Mutating a minibinder against a Bacillota NAD(P)H dehydrogenase (quinone)

The target was an NAD(P)H dehydrogenase (quinone) from Bacillota, or possibly one domain of it.

Target sequence: MKIGIVVHSQTGNTLAVAKRIMAKLSASGHTVSLLRVSAINDDESDIGKIRLSEKPDIGEYDALLFGAPVRGFSLSPVMQAYLNGVGSFKGKKTACFMTQAFPFPWMGGNRALGQLVEICRSKGADPYGTGIVNWANAAKREELIESAVEKLGNPA

Starting minibinder, 67 residues: DNEEDIDITFEEVDEIVEHLRKQLKKNKKEGKRTIRTITKFFDKHLKNGSKSGYYDLFIRKVKEILQ

A model of the two together, with the target as the first chain:
């Protein structure tokens, strides 16, 4: 399959997870592109004021994996602004992953992931896999990355 | 670590404390362990500079639910 991994990452943590998933998907014989979402005002919390500087075209892909950081208890506003401007995912496979600083998924990670999943569903694609990687503990972090790679690395 | 998630509101502190209240009610030992984990995390990452307001709120509210 032709697969796009669409990532908003400010400090590189979400990007690092995306690269691990890309390695798994590529090893399985998929054609994988890593696509960055970026804003000029990356810290802006008002979605309507966000000025995107990188907004990749995602129409060509058979599957789309979306990755973003948790900001407070919500999906990254930059990812939300990007997704407001993209069309239907009908007929595409989707998956979602979040990175999180706080040590438990109920501390904002679950809510943020739920927002991303519901965006995918509203666009016609129920995600085949989801993951949350918190950064609080290095050993736990690696376990969660491996779990996310397993869940998201098998789109079939 | 993941600095992208550092910002938190007072309302979100209240949500965390309410979750801990429920956890304590269900299993006191597990709830106290979770409180220690979160307190140590906040003490390490949120204590300095302009972050002290919601750390103080968290500590105050945790003391109330442990009574």

The site consisted mostly of target loops bearing F73, A101, F102, P103, F104, W106 and M107, with R111 on a nearby helix. The binder met this largely hydrophobic surface with its N-terminal loop and first two helices. Every structure and binding outcome here was computed, and none was measured. Each variant was made from the best design so far, called the template, and compared with it.

1. I16L changed a helix 1 isoleucine that lay against target F73, W106 and M107. The predicted result was poorer binding, so the template stayed. Leucine kept W106 and M107 but lost F73. Binder L20 also lost target W106 and binder D5 lost its packing against A101, although binder T34 gained W106. Moving the side-chain branch probably spoiled the fit to F73.

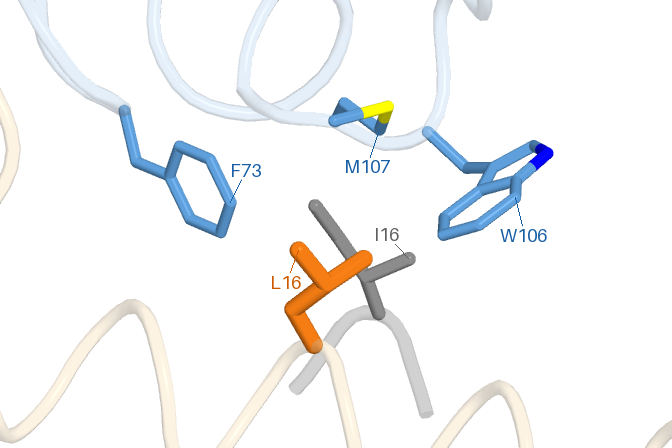
I16L is shown with the old side chain in gray, the new one in orange and target F73, W106 and M107 in blue. Only one of the repeated predictions is pictured each time, with dashes for its possible hydrogen bonds; some don't hold up in repeat predictions, and the text doesn't count them.

2. I16M replaced the same isoleucine, between target F73, W106 and M107. Of the template and this variant, neither was predicted to bind better, and isoleucine remained. Methionine held all three partners while the pose shifted. Its flexible chain apparently preserved the reach to F73 that leucine lacked.

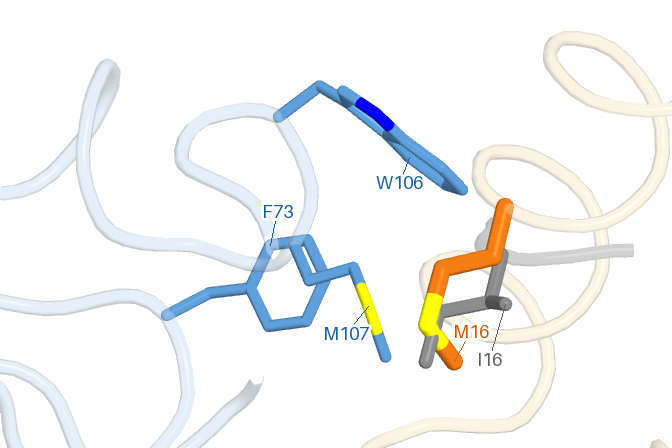
I16M is shown with target F73, W106 and M107.

3. D5H changed an N-terminal loop aspartate that touched target A101 and hydrogen-bonded to its backbone. With D5H, the binder was expected to bind more tightly, and this variant became the template. Histidine instead met target Q10 and R71, packing against and hydrogen-bonding to both. A ring offering both a flat face and polar nitrogens may have anchored the loop better.

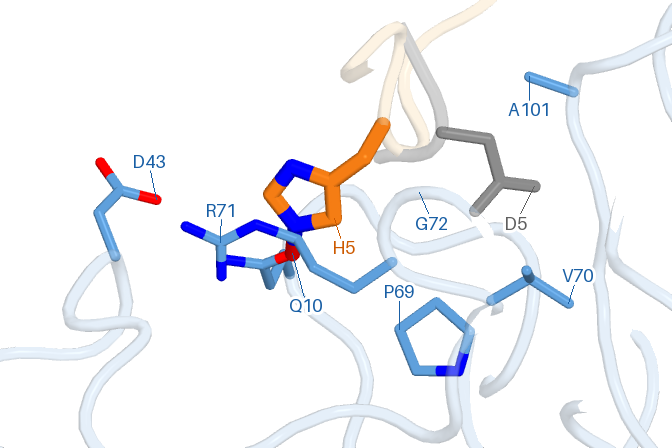
D5H is shown with nearby target residues, including Q10, R71 and A101.

4. E4W put tryptophan in place of a loop glutamate that only grazed target T11. Predicted binding was unaffected, and the mutation was set aside. Tryptophan spread across target N13, T99, Q100, A101 and W135. The contacts did not explain why so much added packing brought no gain.

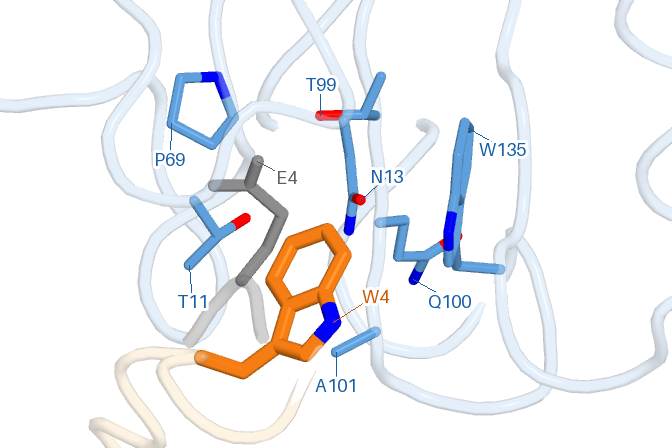
E4W is shown with nearby target residues, including T11, N13, A101 and W135.

5. I38F enlarged a helix 2 residue nestled against target F104, W106 and M107. Of the two designs, the template was predicted to be by far the better binder. The variant could not be placed reliably on the target. A rigid phenyl ring may have been too bulky for the space isoleucine filled.

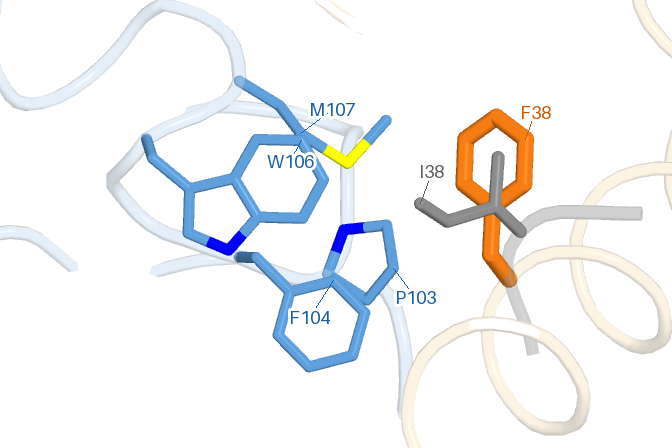
I38F is shown with target P103, F104, W106 and M107.

6. H19W replaced a helix 1 histidine resting on target W106. With H19W, the binder was expected to bind much less tightly, so histidine stayed. The binder adopted a different pose, with tryptophan against target F102, P103 and A136. This suggested that the original arrangement favored a smaller, more polar ring beside W106.

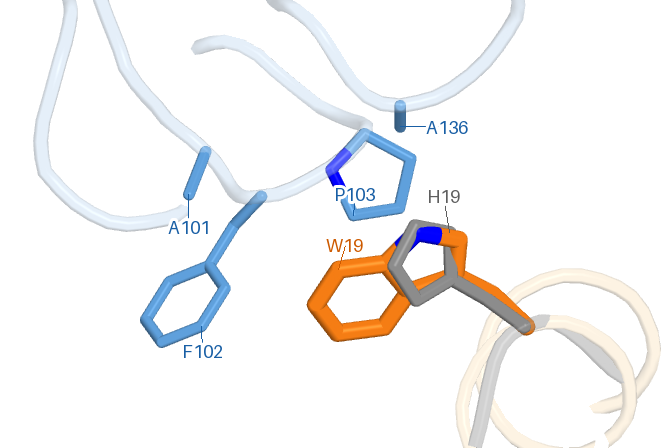
H19W is shown with target A101, F102, P103 and A136, the old binder overlaid on the new pose.

7. E4L put leucine at the loop position that lightly brushed target T11. The computed verdict was unchanged binding, and glutamate was retained. Leucine reached target A101 and W135, while binder H5 stopped packing against Q10. As with tryptophan, extra hydrophobic contact here seemed to offer little.

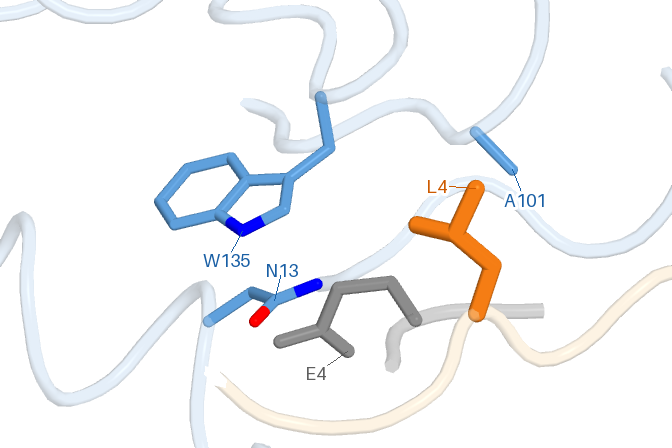
E4L is shown with target N13, A101 and W135, the old binder overlaid on the new pose.

8. H19F exchanged the histidine on target W106 for a nonpolar aromatic residue. Between template and variant, the prediction strongly favored the template. No dependable pose emerged, so new contacts could not be read. Aromatic character alone was apparently insufficient, and histidine's size or ring nitrogens may have mattered.

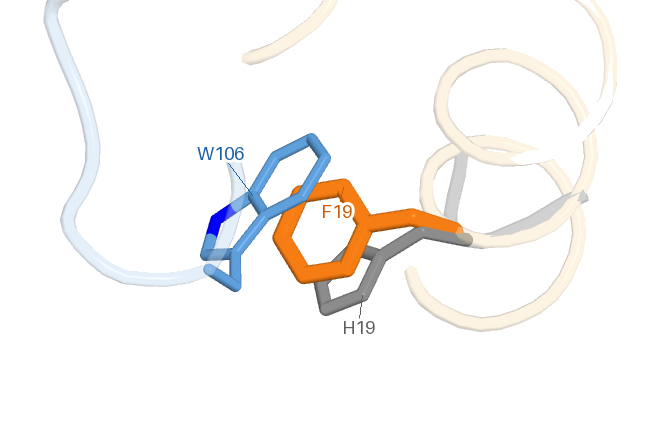
H19F is shown with target W106, the variant overlaid on the template's pose.

9. E4S shortened the loop glutamate that skimmed target T11. With E4S, the binder was expected to bind about as tightly, and the template stood. Serine made only glancing contact with target Q10. Binder D1 gained hydrogen bonds to target S9 and the Q10 backbone, while binder H5 lost its packing against Q10 and binder D7 its salt bridge to R71. The loop seemed able to trade contacts at little cost.

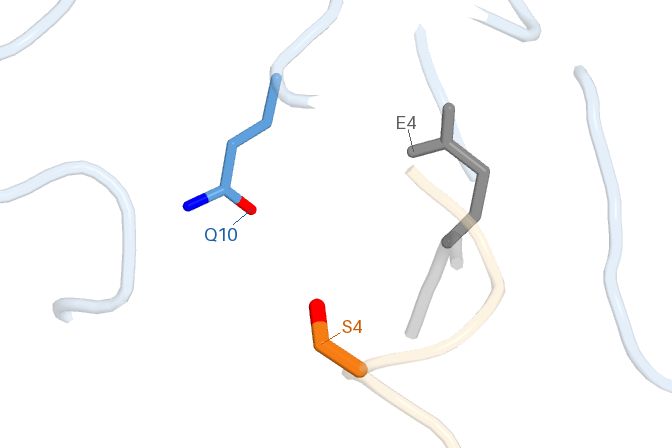
E4S is shown with target Q10, the old binder overlaid on the new pose.

10. F41R replaced a helix 2 phenylalanine that covered target A101, F102, P103 and A136. The predicted result was far poorer binding, and phenylalanine stayed. The variant had no trustworthy placement. Those target side chains are all nonpolar, so arginine probably sacrificed ring packing and brought a charge with no partner.

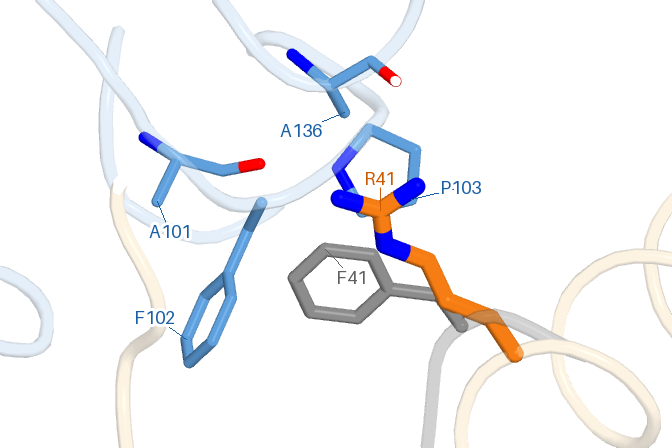
F41R is shown with target A101, F102, P103 and A136, the variant overlaid on the template's pose.

11. E15S changed the helix 1 glutamate that formed a salt bridge with target R111. Of the two, the template was the better predicted binder and was kept. Serine made no lasting target contact. Being short and neutral, it presumably could not replace the attraction to arginine.

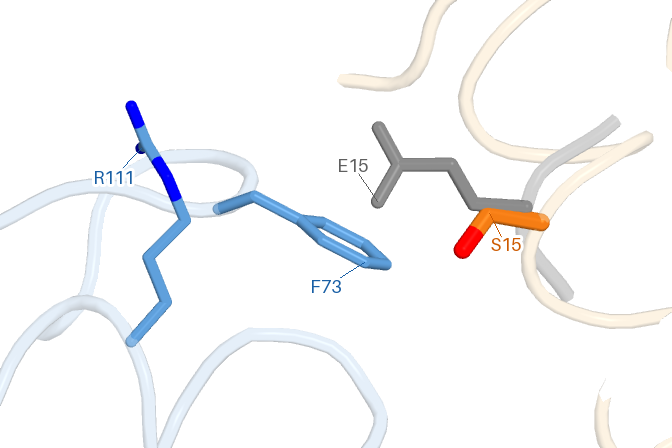
E15S is shown with target F73 and R111.

12. E15K put lysine in place of that same partner of target R111. With E15K, the binder was expected to bind much less tightly, and the mutation was dropped. Lysine found no stable partner. Binder H5 lost target Q10 and binder D7 lost its salt bridge to R71, although binder H19 gained a hydrogen bond to W106. Repulsion from R111 would explain why reversing the charge cost more than removing it.

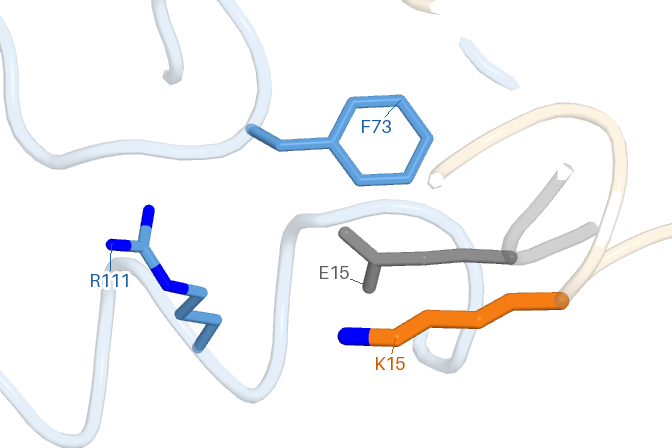
E15K is shown with target F73 and R111.

13. L20T placed a smaller, more polar residue where a helix 1 leucine leaned on target W106. The computed verdict was poorer binding, so leucine remained. Threonine scarcely reached W106. Other contacts rearranged: binder I8 gained target F73, and binder H19 and T34 added contacts with W106, but binder D7 lost its R71 salt bridge and binder F42 lost M107. Leucine's length probably helped cover the broad tryptophan ring.

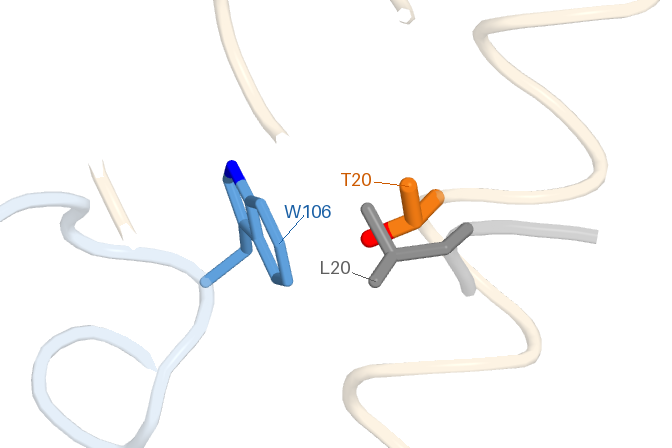
L20T is shown with target W106.

14. E12N changed a helix 1 glutamate lying against target F73. Of the two designs, the variant was the better predicted binder, and it became the template, carrying D5H/E12N. Asparagine still touched F73. In the loop, binder E4 gained a hydrogen bond to target N13 and contact with A101, binder D7 added packing against R71, and binder H5 lost Q10. A shorter, neutral side chain may have suited the phenyl ring better, though the loop's adjustment could also have contributed.

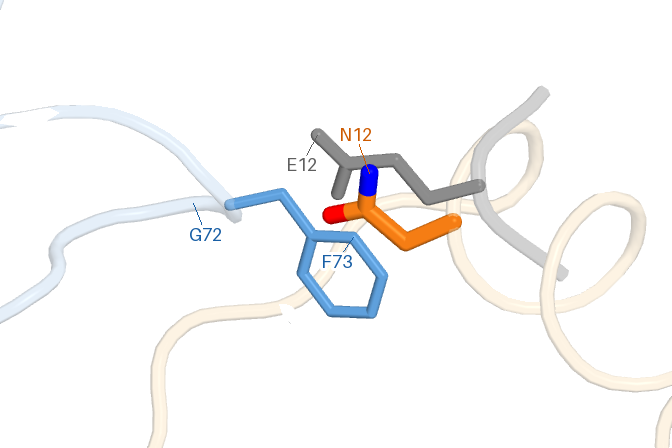
E12N is shown with target G72 and F73.

15. T9S removed a methyl group from a loop threonine that had no persistent target contact. With T9S, the binder was expected to bind about as tightly, and threonine was kept. Serine likewise stayed clear of the target, while binder D7 lost its packing against target R71. The methyl group apparently contributed little.

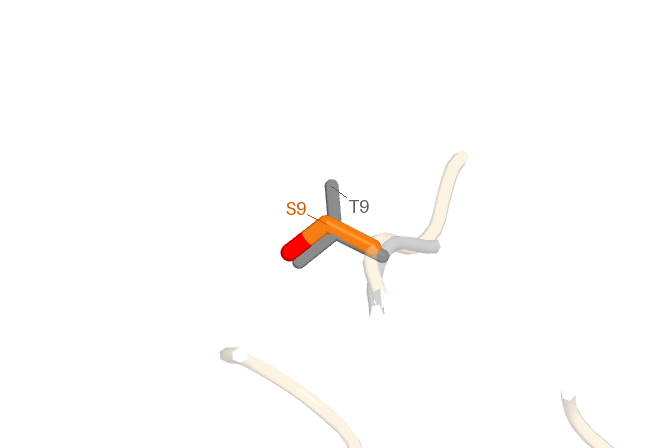
T9S is shown with no target residue close enough to draw.

16. I8D put aspartate in place of a loop isoleucine touching target F102. The predicted result was far poorer binding, and the template stayed. Aspartate held no steady contact, and the pose shifted. Binder E4 lost target N13 and A101, and binder D7 its packing against R71, while binder T34, Y55 and F58 picked up target W106, F102 and M107, respectively. Isoleucine had probably served as a hydrophobic anchor for the loop.

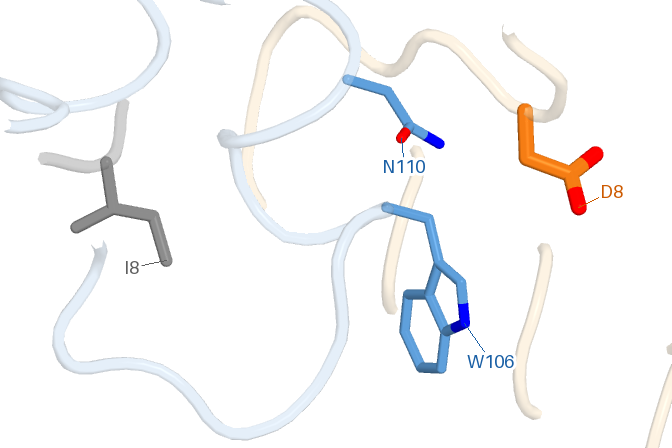
I8D is shown with target W106 and N110, the old binder overlaid on the new pose.

17. T37I made a helix 2 residue beside target P103 and F104 more hydrophobic. Between template and variant, the prediction favored the template by a wide margin. The variant's pose was too uncertain to reveal why. Either the added bulk or the missing hydroxyl could have been responsible.

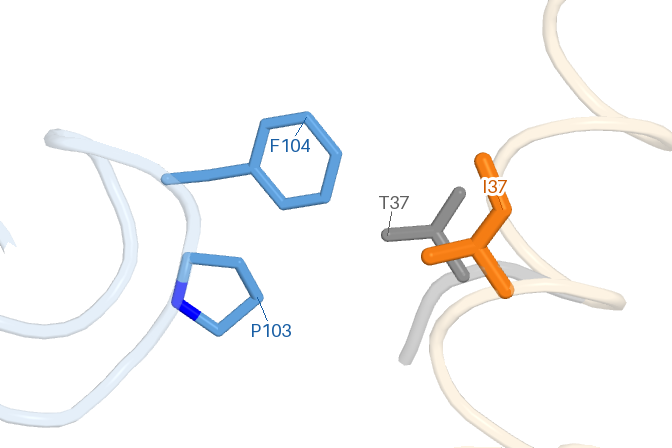
T37I is shown with target P103 and F104, the variant overlaid on the template's pose.

18. H19I swapped the histidine against target W106 for a branched aliphatic residue. With H19I, the binder was expected to bind much less tightly, so histidine again remained. No reliable complex was obtained. Together with tryptophan and phenylalanine, this suggested that hydrophobicity could not substitute for a compact, polar ring.

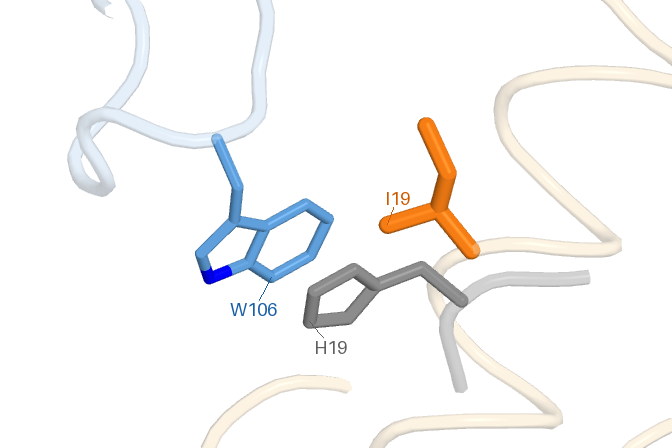
H19I is shown with target W106.

19. F41M put methionine where the helix 2 phenylalanine met target A101, F102, P103 and A136. The computed verdict was far poorer binding, and the template was retained. The variant could not be positioned with confidence. Since a nonpolar chain fared badly just as arginine had, this patch probably called for the breadth and rigidity of a ring.

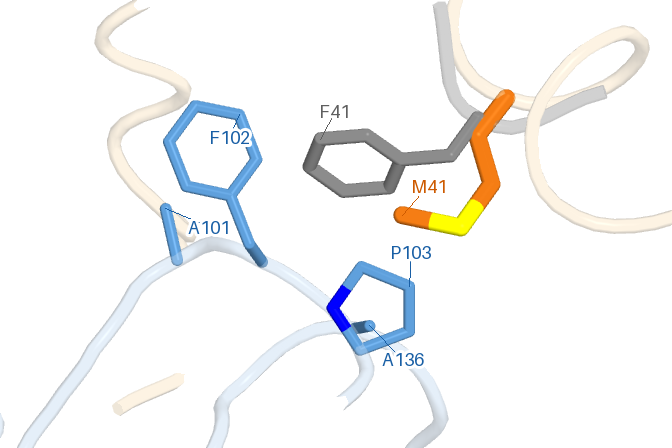
F41M is shown with target A101, F102, P103 and A136, the variant overlaid on the template's pose.

The best design overall was D5H/E12N. It was predicted to bind far better than the start, and its interface was modelled with confidence.

Final sequence: DNEEHIDITFENVDEIVEHLRKQLKKNKKEGKRTIRTITKFFDKHLKNGSKSGYYDLFIRKVKEILQ

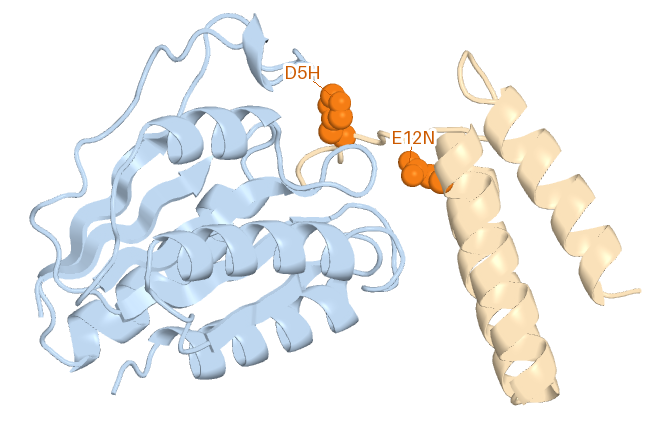
The final complex is shown with the target in pale blue, the binder in pale orange and the D5H/E12N side chains as orange spheres.

Against this target, the predictions favored closely fitted hydrophobic side chains over the aromatic loops. On the binder, that meant I8 against target F102, I38 against F104, W106 and M107, and the F41 ring across A101, F102, P103 and A136. Binder position 16 did best with isoleucine or methionine, which reached target F73 as well as W106 and M107. Target W106 was best served by histidine at binder position 19 and leucine at 20, and threonine was preferred at 37, beside target P103 and F104.

Around that core, the predictions favored histidine at binder position 5 near target R71, neutral asparagine at 12 against target F73, and glutamate at 15 opposite target R111. Binder positions 4 and 9 tolerated the mutations tried without benefiting. The changes to avoid were charge at 8 or 41, loss of the ring at 41, a neutral or especially a positive residue at 15, leucine at 16, hydrophobic replacements at 19, a shorter polar residue at 20, and added bulk at 37 or 38.